Biochemist: A binder has to displace water from a largely helical surface where greasy and polar side chains sit together, and make up for the hydrogen bonds that water leaves behind. Here the target is a response regulatory domain-containing protein from the Patescibacteria group, and the binder is a nanobody.

The target sequence: MSKKILIIEDETALLYALQSQLAVSGYQPLAADDGEKALKILEKEKPNAIILDIILPKMDGWAFLKKIKSGEKTKNIPVIIVSNLSDEASQARGIELGAKDYLVKTNYTISELVDKIKELTK

The starting nanobody: QVKLQQSGGGLVQPGGSLRLSCAASESFFSNNPMGWYRQAPGNQRELVATILDDGSAYYADSVKGRFTISRDNAKNTVYLQMNNLEPGDTAVYYCNLLEPRSEIDPTVYWGQGTQVTVSS

Folding the sequences together gives this model.
Amino acid sequence: MSKKILIIEDETALLYALQSQLAVSGYQPLAADDGEKALKILEKEKPNAIILDIILPKMDGWAFLKKIKSGEKTKNIPVIIVSNLSDEASQARGIELGAKDYLVKTNYTISELVDKIKELTK
Amino acid sequence: QVKLQQSGGGLVQPGGSLRLSCAASESFFSNNPMGWYRQAPGNQRELVATILDDGSAYYADSVKGRFTISRDNAKNTVYLQMNNLEPGDTAVYYCNLLEPRSEIDPTVYWGQGTQVTVSS
Repeated sequence: MSKKILIIEDETALLYALQSQLAVSGYQPLAADDGEKALKILEKEKPNAIILDIILPKMDGWAFLKKIKSGEKTKNIPVIIVSNLSDEASQARGIELGAKDYLVKTNYTISELVDKIKELTK
Repeated sequence: QVKLQQSGGGLVQPGGSLRLSCAASESFFSNNPMGWYRQAPGNQRELVATILDDGSAYYADSVKGRFTISRDNAKNTVYLQMNNLEPGDTAVYYCNLLEPRSEIDPTVYWGQGTQVTVSS
């Protein structure tokens, strides 16, 4: 049974690259290009992990993370933040709000991001 | 610069079949994943199928058992065979190629889009 990964990313090239790489790695990718679409998906699906960009249209990614970590159905879903925000305060905030990891986009390949997902969903 | 040229598509009745083709202009991308996406009005593009250079394929649940993706690496071409088409399959279909496997700045090349319409 394929594990489901929700990708929340508004940069379309990255969103499609992650979808493709996860699919060929045996996952079922669920994709949202904004926080509202992501919440609608979470009403119907329970992903095994979430890849979250903090910078999103229509909803602040910090507010989104806080919302899912307070929800009974969603609080236990592991979240990896993947973002261009690289300052130590942003990284600490992500972990404090309940993310499992915070990955600065410029430090990782798509393949390395998928490896992190594999580790997280063992 | 890679250019993806699509062909195929059109109007069919429910239960019908279509075959889409997507040819890449350069041979050096044969190792990269290729795929098909579709977009109905008002929706984001959704993954339909993807295929690796070794022929491994992945399908969206909505098309499993009805659609088959294949590739001909010698011709730099990917195909989508669509059988038992349903009205819900109506969309513009786009092929794509991920290149190079950019580690910092991934590049996705898209075909021009091909309309598929399933109507009774």

How are the edits judged?

Structural biologist: Every structure and outcome is computed by a model, with nothing measured at the bench. Each design is compared with the parent, meaning the best design so far. Numbering is sequential along each chain and follows no antibody scheme.

Biochemist: What does E103K do in the nanobody's CDR3 loop?

Structural biologist: Predicted binding is about the same, so the parent stays. The charge reverses, but the model cannot place either version on the target with confidence.

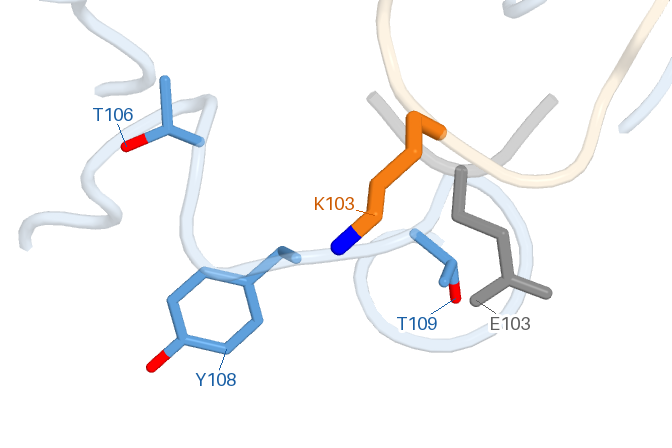
E103K with target Thr106, Tyr108 and Thr109, showing the old side chain in gray, the new one in orange and target residues in blue. These views use one predicted model apiece and draw its polar contacts as dashes; the text counts only contacts that most of the models share.

Biochemist: And Y58M, in CDR2?

Structural biologist: Predicted binding is weaker. A flexible thioether replaces an aromatic ring, though there are no reliable contacts to explain the loss.

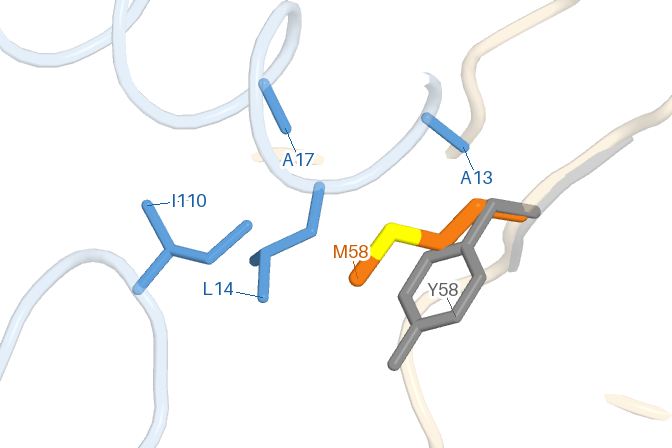
Y58M with target Ala13, Leu14, Ala17 and Ile110, the old binder overlaid on the new pose.

Biochemist: What about L98F, in CDR3?

Structural biologist: It is predicted to diminish binding. The side chain stays nonpolar but grows larger and flatter. With both placements uncertain, I cannot point to a clash.

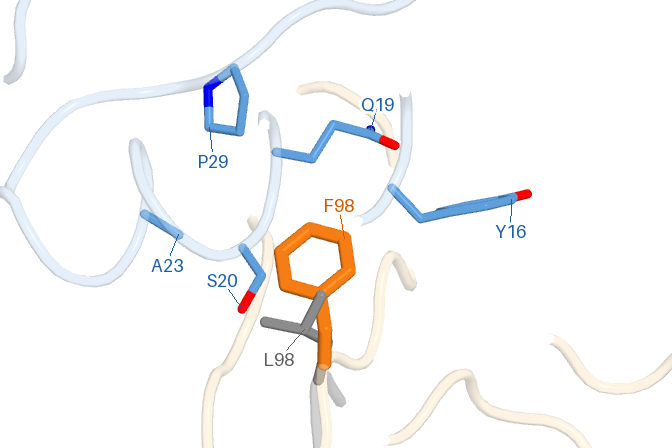
L98F with target Tyr16, Gln19 and Ser20, the old binder overlaid on the new pose.

Biochemist: How does D105G fare in the same loop?

Structural biologist: That design is less likely to bind, by the model. Glycine removes a charge and loosens the backbone, but without a dependable pose the cause stays open.

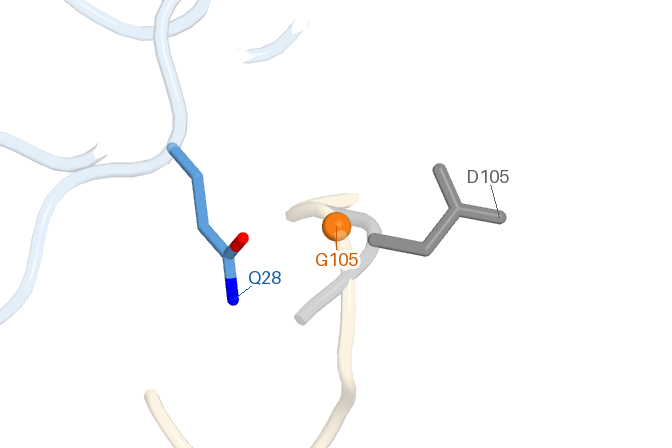
D105G with target Gln28, the old binder overlaid on the new pose.

Biochemist: Suppose CDR2 takes L52Y and Y58W together?

Structural biologist: This is expected to be a weaker binder. Both edits add aromatic bulk, the docking remains uncertain, and neither can be blamed alone.

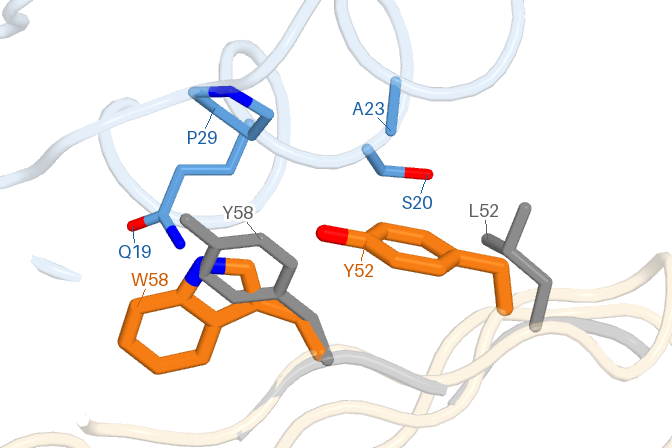
L52Y and Y58W with target Gln19, Ser20, Ala23 and Pro29, the old binder overlaid on the new pose.

Biochemist: What happens with Y58I?

Structural biologist: Predicted binding is weaker. Isoleucine is hydrophobic but lacks the ring and hydroxyl, and there is no trustworthy interface to inspect.

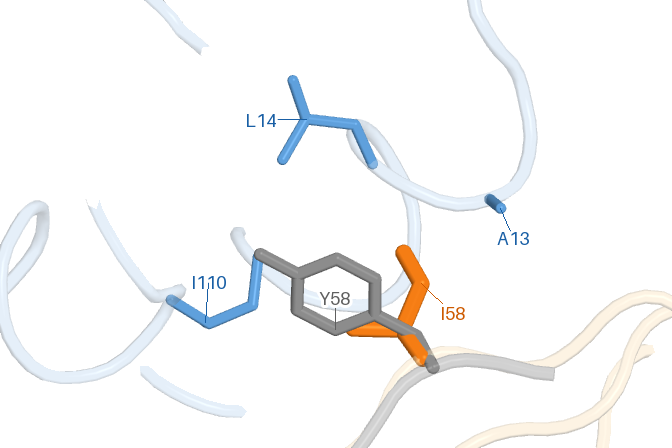
Y58I with target Ala13, Leu14 and Ile110, the old binder overlaid on the new pose.

Biochemist: And Y58V?

Structural biologist: It too is predicted to diminish binding. The pose is unresolved, but methionine, isoleucine and valine together suggest that greasiness alone cannot replace this tyrosine.

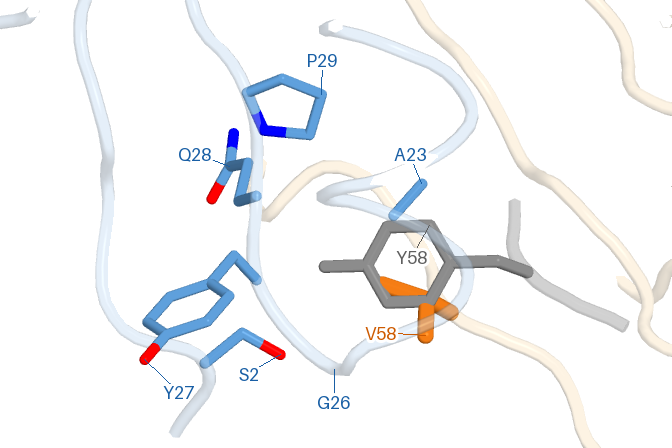
Y58V with target Ala23, Tyr27, Gln28 and Pro29.

Biochemist: What about L98R with I104V, both in CDR3?

Structural biologist: By the model, the pair makes binding less likely. One edit adds a charge and the other trims a nonpolar side chain, with no credible contacts to separate their effects.

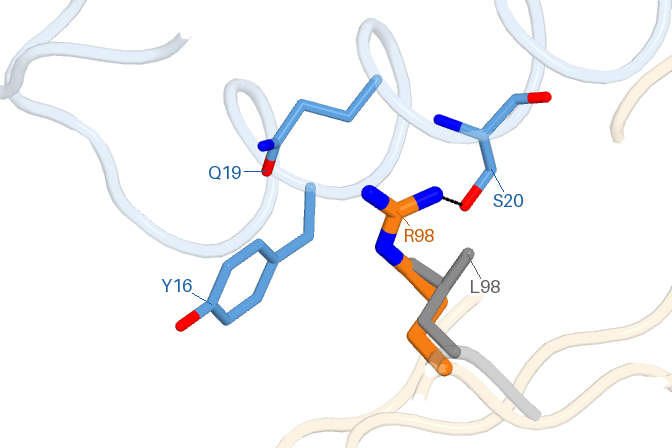
L98R with target Tyr16, Gln19 and Ser20, the old binder overlaid on the new pose.

Biochemist: What does I104F do?

Structural biologist: Predicted binding is stronger, and this design replaces the starting sequence as parent. Where the placement was uncertain, binder Phe104 now nestles among target Leu14, Val82, Lys105, Tyr108, Thr109, Ile110 and Leu113. They form a largely hydrophobic pocket, which a broad ring probably fills better than isoleucine can.

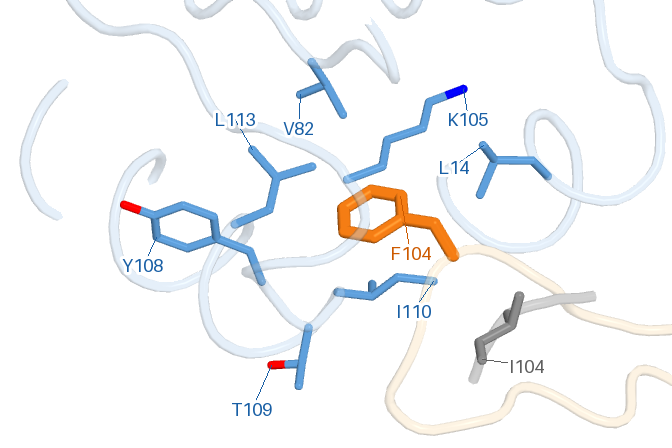
I104F with target Leu14, Val82, Tyr108, Ile110 and Leu113, the old binder overlaid on the new pose.

Biochemist: And S102R, nearby in CDR3?

Structural biologist: Predicted binding hardly changes, so serine stays. Binder Ser102 rests against target Thr109 and makes a backbone-to-backbone hydrogen bond with target Ile110, whereas arginine holds no lasting contact. A new hydrogen bond from binder Thr50 to target Ser20 may compensate.

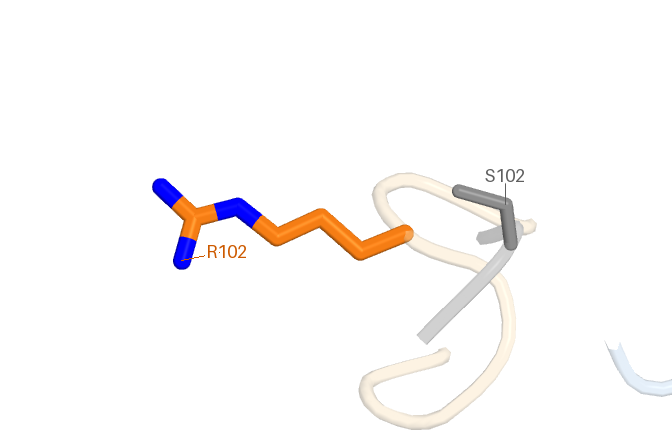
S102R, the old binder overlaid on the new pose, with no target residue near enough to draw.

Biochemist: How does Y58F fare?

Structural biologist: It is expected to bind about as well as the parent and is not kept. Binder Tyr58 lies against target Ala23 and Pro29, while phenylalanine retains only Ala23. The hydroxyl appears dispensable.

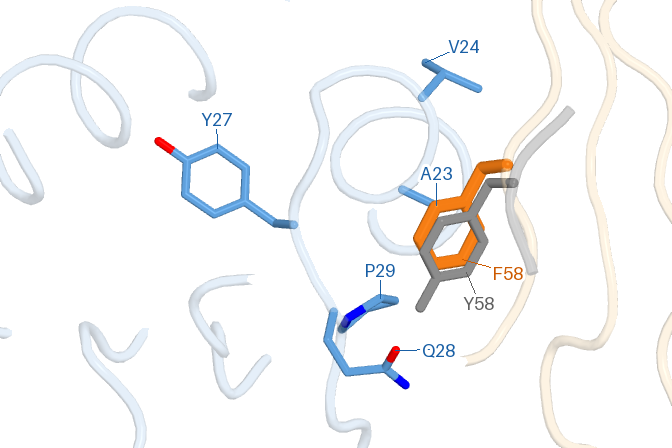
Y58F with target Ala23, Val24 and Pro29.

Biochemist: And Y58K?

Structural biologist: That is expected to be a weaker binder. The ring that met target Ala23 and Pro29 is gone, and the model is no longer sure of the pose. A flexible, charged chain plausibly suits that nonpolar patch poorly.

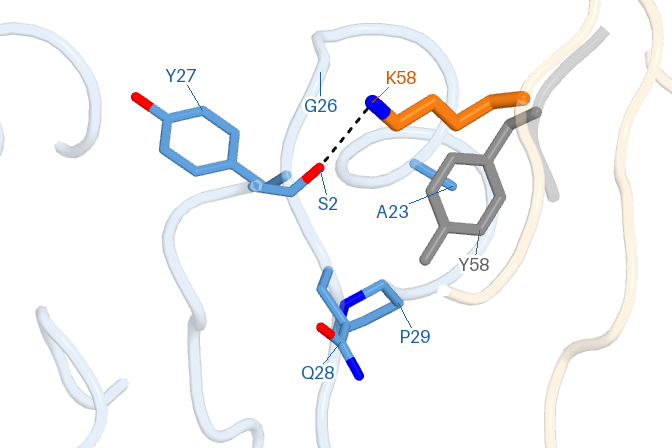
Y58K with target Ala23, Tyr27, Gln28 and Pro29.

Biochemist: What about P100I with S102G, in CDR3?

Structural biologist: Together they are predicted to boost binding, and both enter the parent. Binder Pro100 has no persistent contact, but Ile100 reaches target Ala17 and Gln21. Binder Gly102 gives up the packing against target Thr109 yet keeps the backbone bond to Ile110, which needs no side chain. Binder Thr50 also gains a hydrogen bond to target Ser20. Extra packing and a freer loop may both help, but neither edit is tested alone.

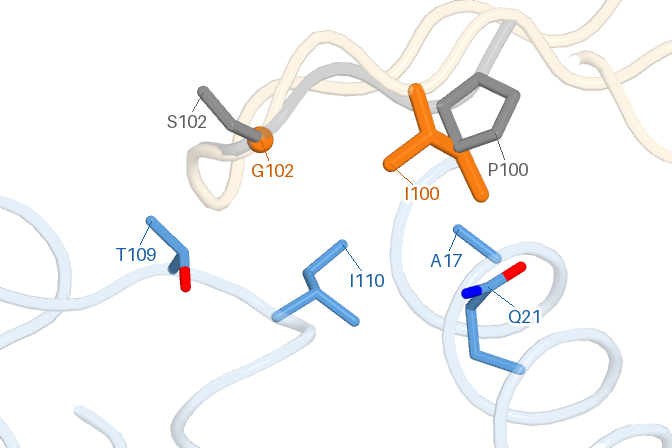
P100I and S102G with target Ala17, Gln21, Thr109 and Ile110.

Biochemist: What follows from T50V in CDR2 combined with F104D?

Structural biologist: Predicted binding is far weaker. Binder Val50 lacks the hydroxyl that bonded to target Ser20 and only grazes Ser20 and Val24. Binder Asp104 has no stable hold on the pocket, probably because burying a carboxylate there is costly. The nanobody shifts, parting its Ile100 from target Ala17 and Gln21, and its Pro106 from target Leu14. Each edit's share of the loss is unknown.

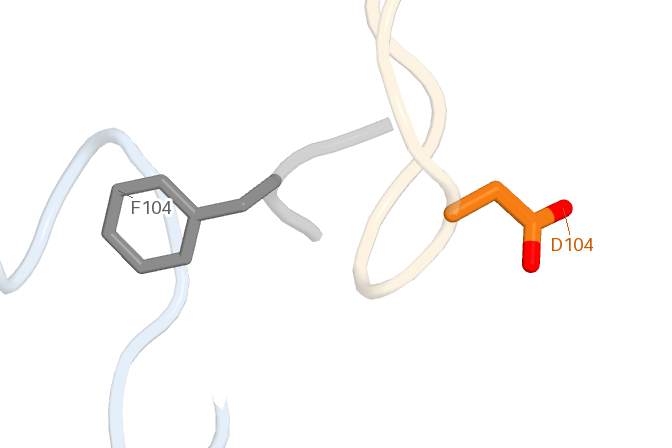
F104D, the old binder overlaid on the new pose, with no target residue near enough to draw.

Biochemist: And F104Q by itself?

Structural biologist: It is far less likely to bind, by the model. The pose moves, and glutamine touches target Tyr108 and hydrogen-bonds to its backbone but loses the rest of the pocket. This isolates binder position 104 and suggests that a polar bond cannot repay the lost hydrophobic burial.

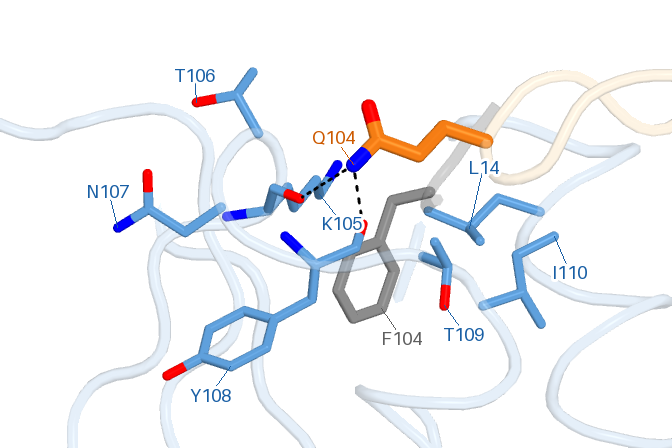
F104Q with target Leu14, Lys105, Tyr108 and Ile110.

Biochemist: What does E103K do in the current parent?

Structural biologist: Predicted binding is stronger, and the edit is kept. Glutamate only brushes target Tyr108, Thr109 and Ile110. Lysine brushes these as well as Thr106 and Asn107, and such light contacts do not explain the gain. The same edit is neutral in the starting design, so its value may depend on an already seated loop.

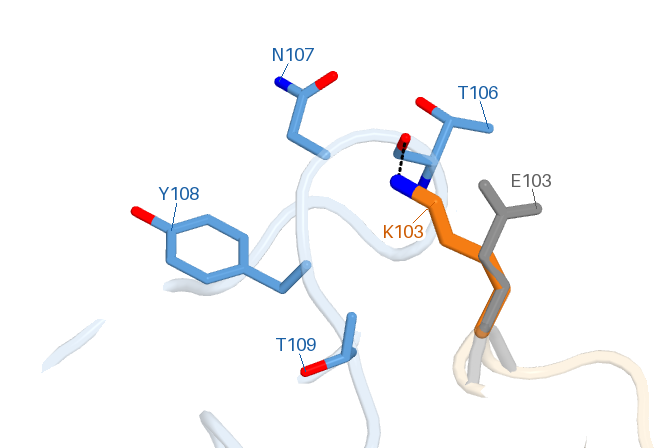
E103K with target Thr106, Asn107, Tyr108 and Thr109.

Biochemist: And L52F, in CDR2?

Structural biologist: Predicted binding is essentially unchanged, so leucine stays. Binder Leu52 leans on target Val24, and phenylalanine adds Ala23 without evident benefit.

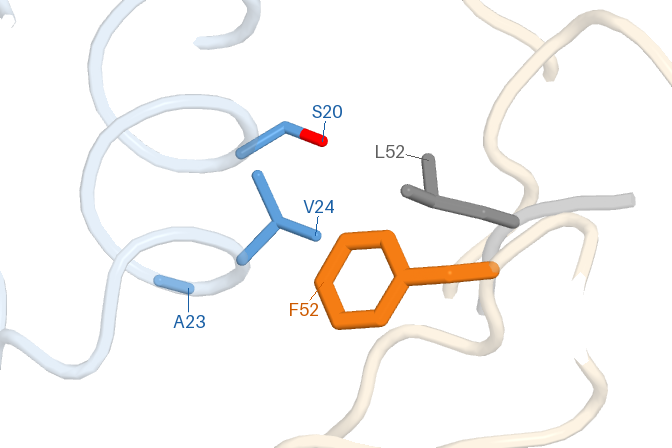
L52F with target Ser20, Ala23 and Val24.

Biochemist: Which design comes out best overall?

Structural biologist: The one carrying P100I, S102G, E103K and I104F, all in CDR3. Its predicted binding is far stronger than the starting design's, though the model is only moderately confident of the interface.

Its sequence: QVKLQQSGGGLVQPGGSLRLSCAASESFFSNNPMGWYRQAPGNQRELVATILDDGSAYYADSVKGRFTISRDNAKNTVYLQMNNLEPGDTAVYYCNLLEIRGKFDPTVYWGQGTQVTVSS

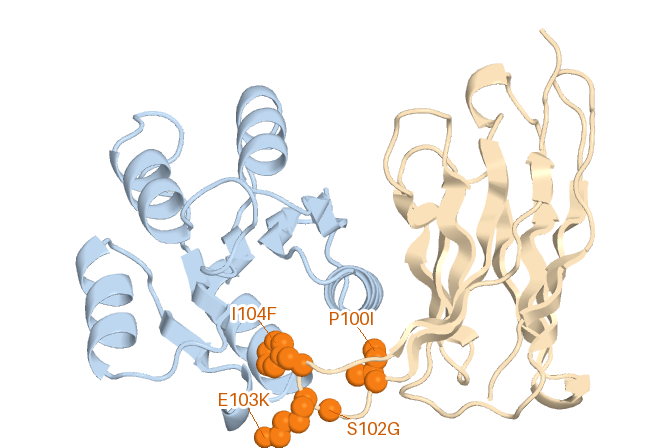
The whole final complex, with the target pale blue, the binder pale orange and side chains that differ from the start as orange spheres.

Biochemist: So what does this target want from a binder?

Structural biologist: The predictions chiefly favor phenylalanine at binder position 104, in the pocket lined by target Leu14, Val82, Tyr108, Ile110 and Leu113. Around it, the binder's nonpolar Leu98, Ile100, Pro106 and Val108 cover the target helix from Ala13 to Gln21. Binder Gly102, favored together with Ile100, supplies a backbone hydrogen bond, and lysine is preferred to glutamate at 103 in this setting.

In CDR2, they favor tyrosine or phenylalanine at 58 against target Ala23, while leucine suffices at 52 against target Val24. In the framework, binder Tyr37, Arg45 and Trp110 meet target Tyr16, and binder Gln44 bonds to the backbone of target Ala31, though no edit tests these.

The predictions argue against aliphatic or lysine replacements at binder position 58, phenylalanine at 98 and glycine at 105 in the starting loop, and above all a polar side chain at 104.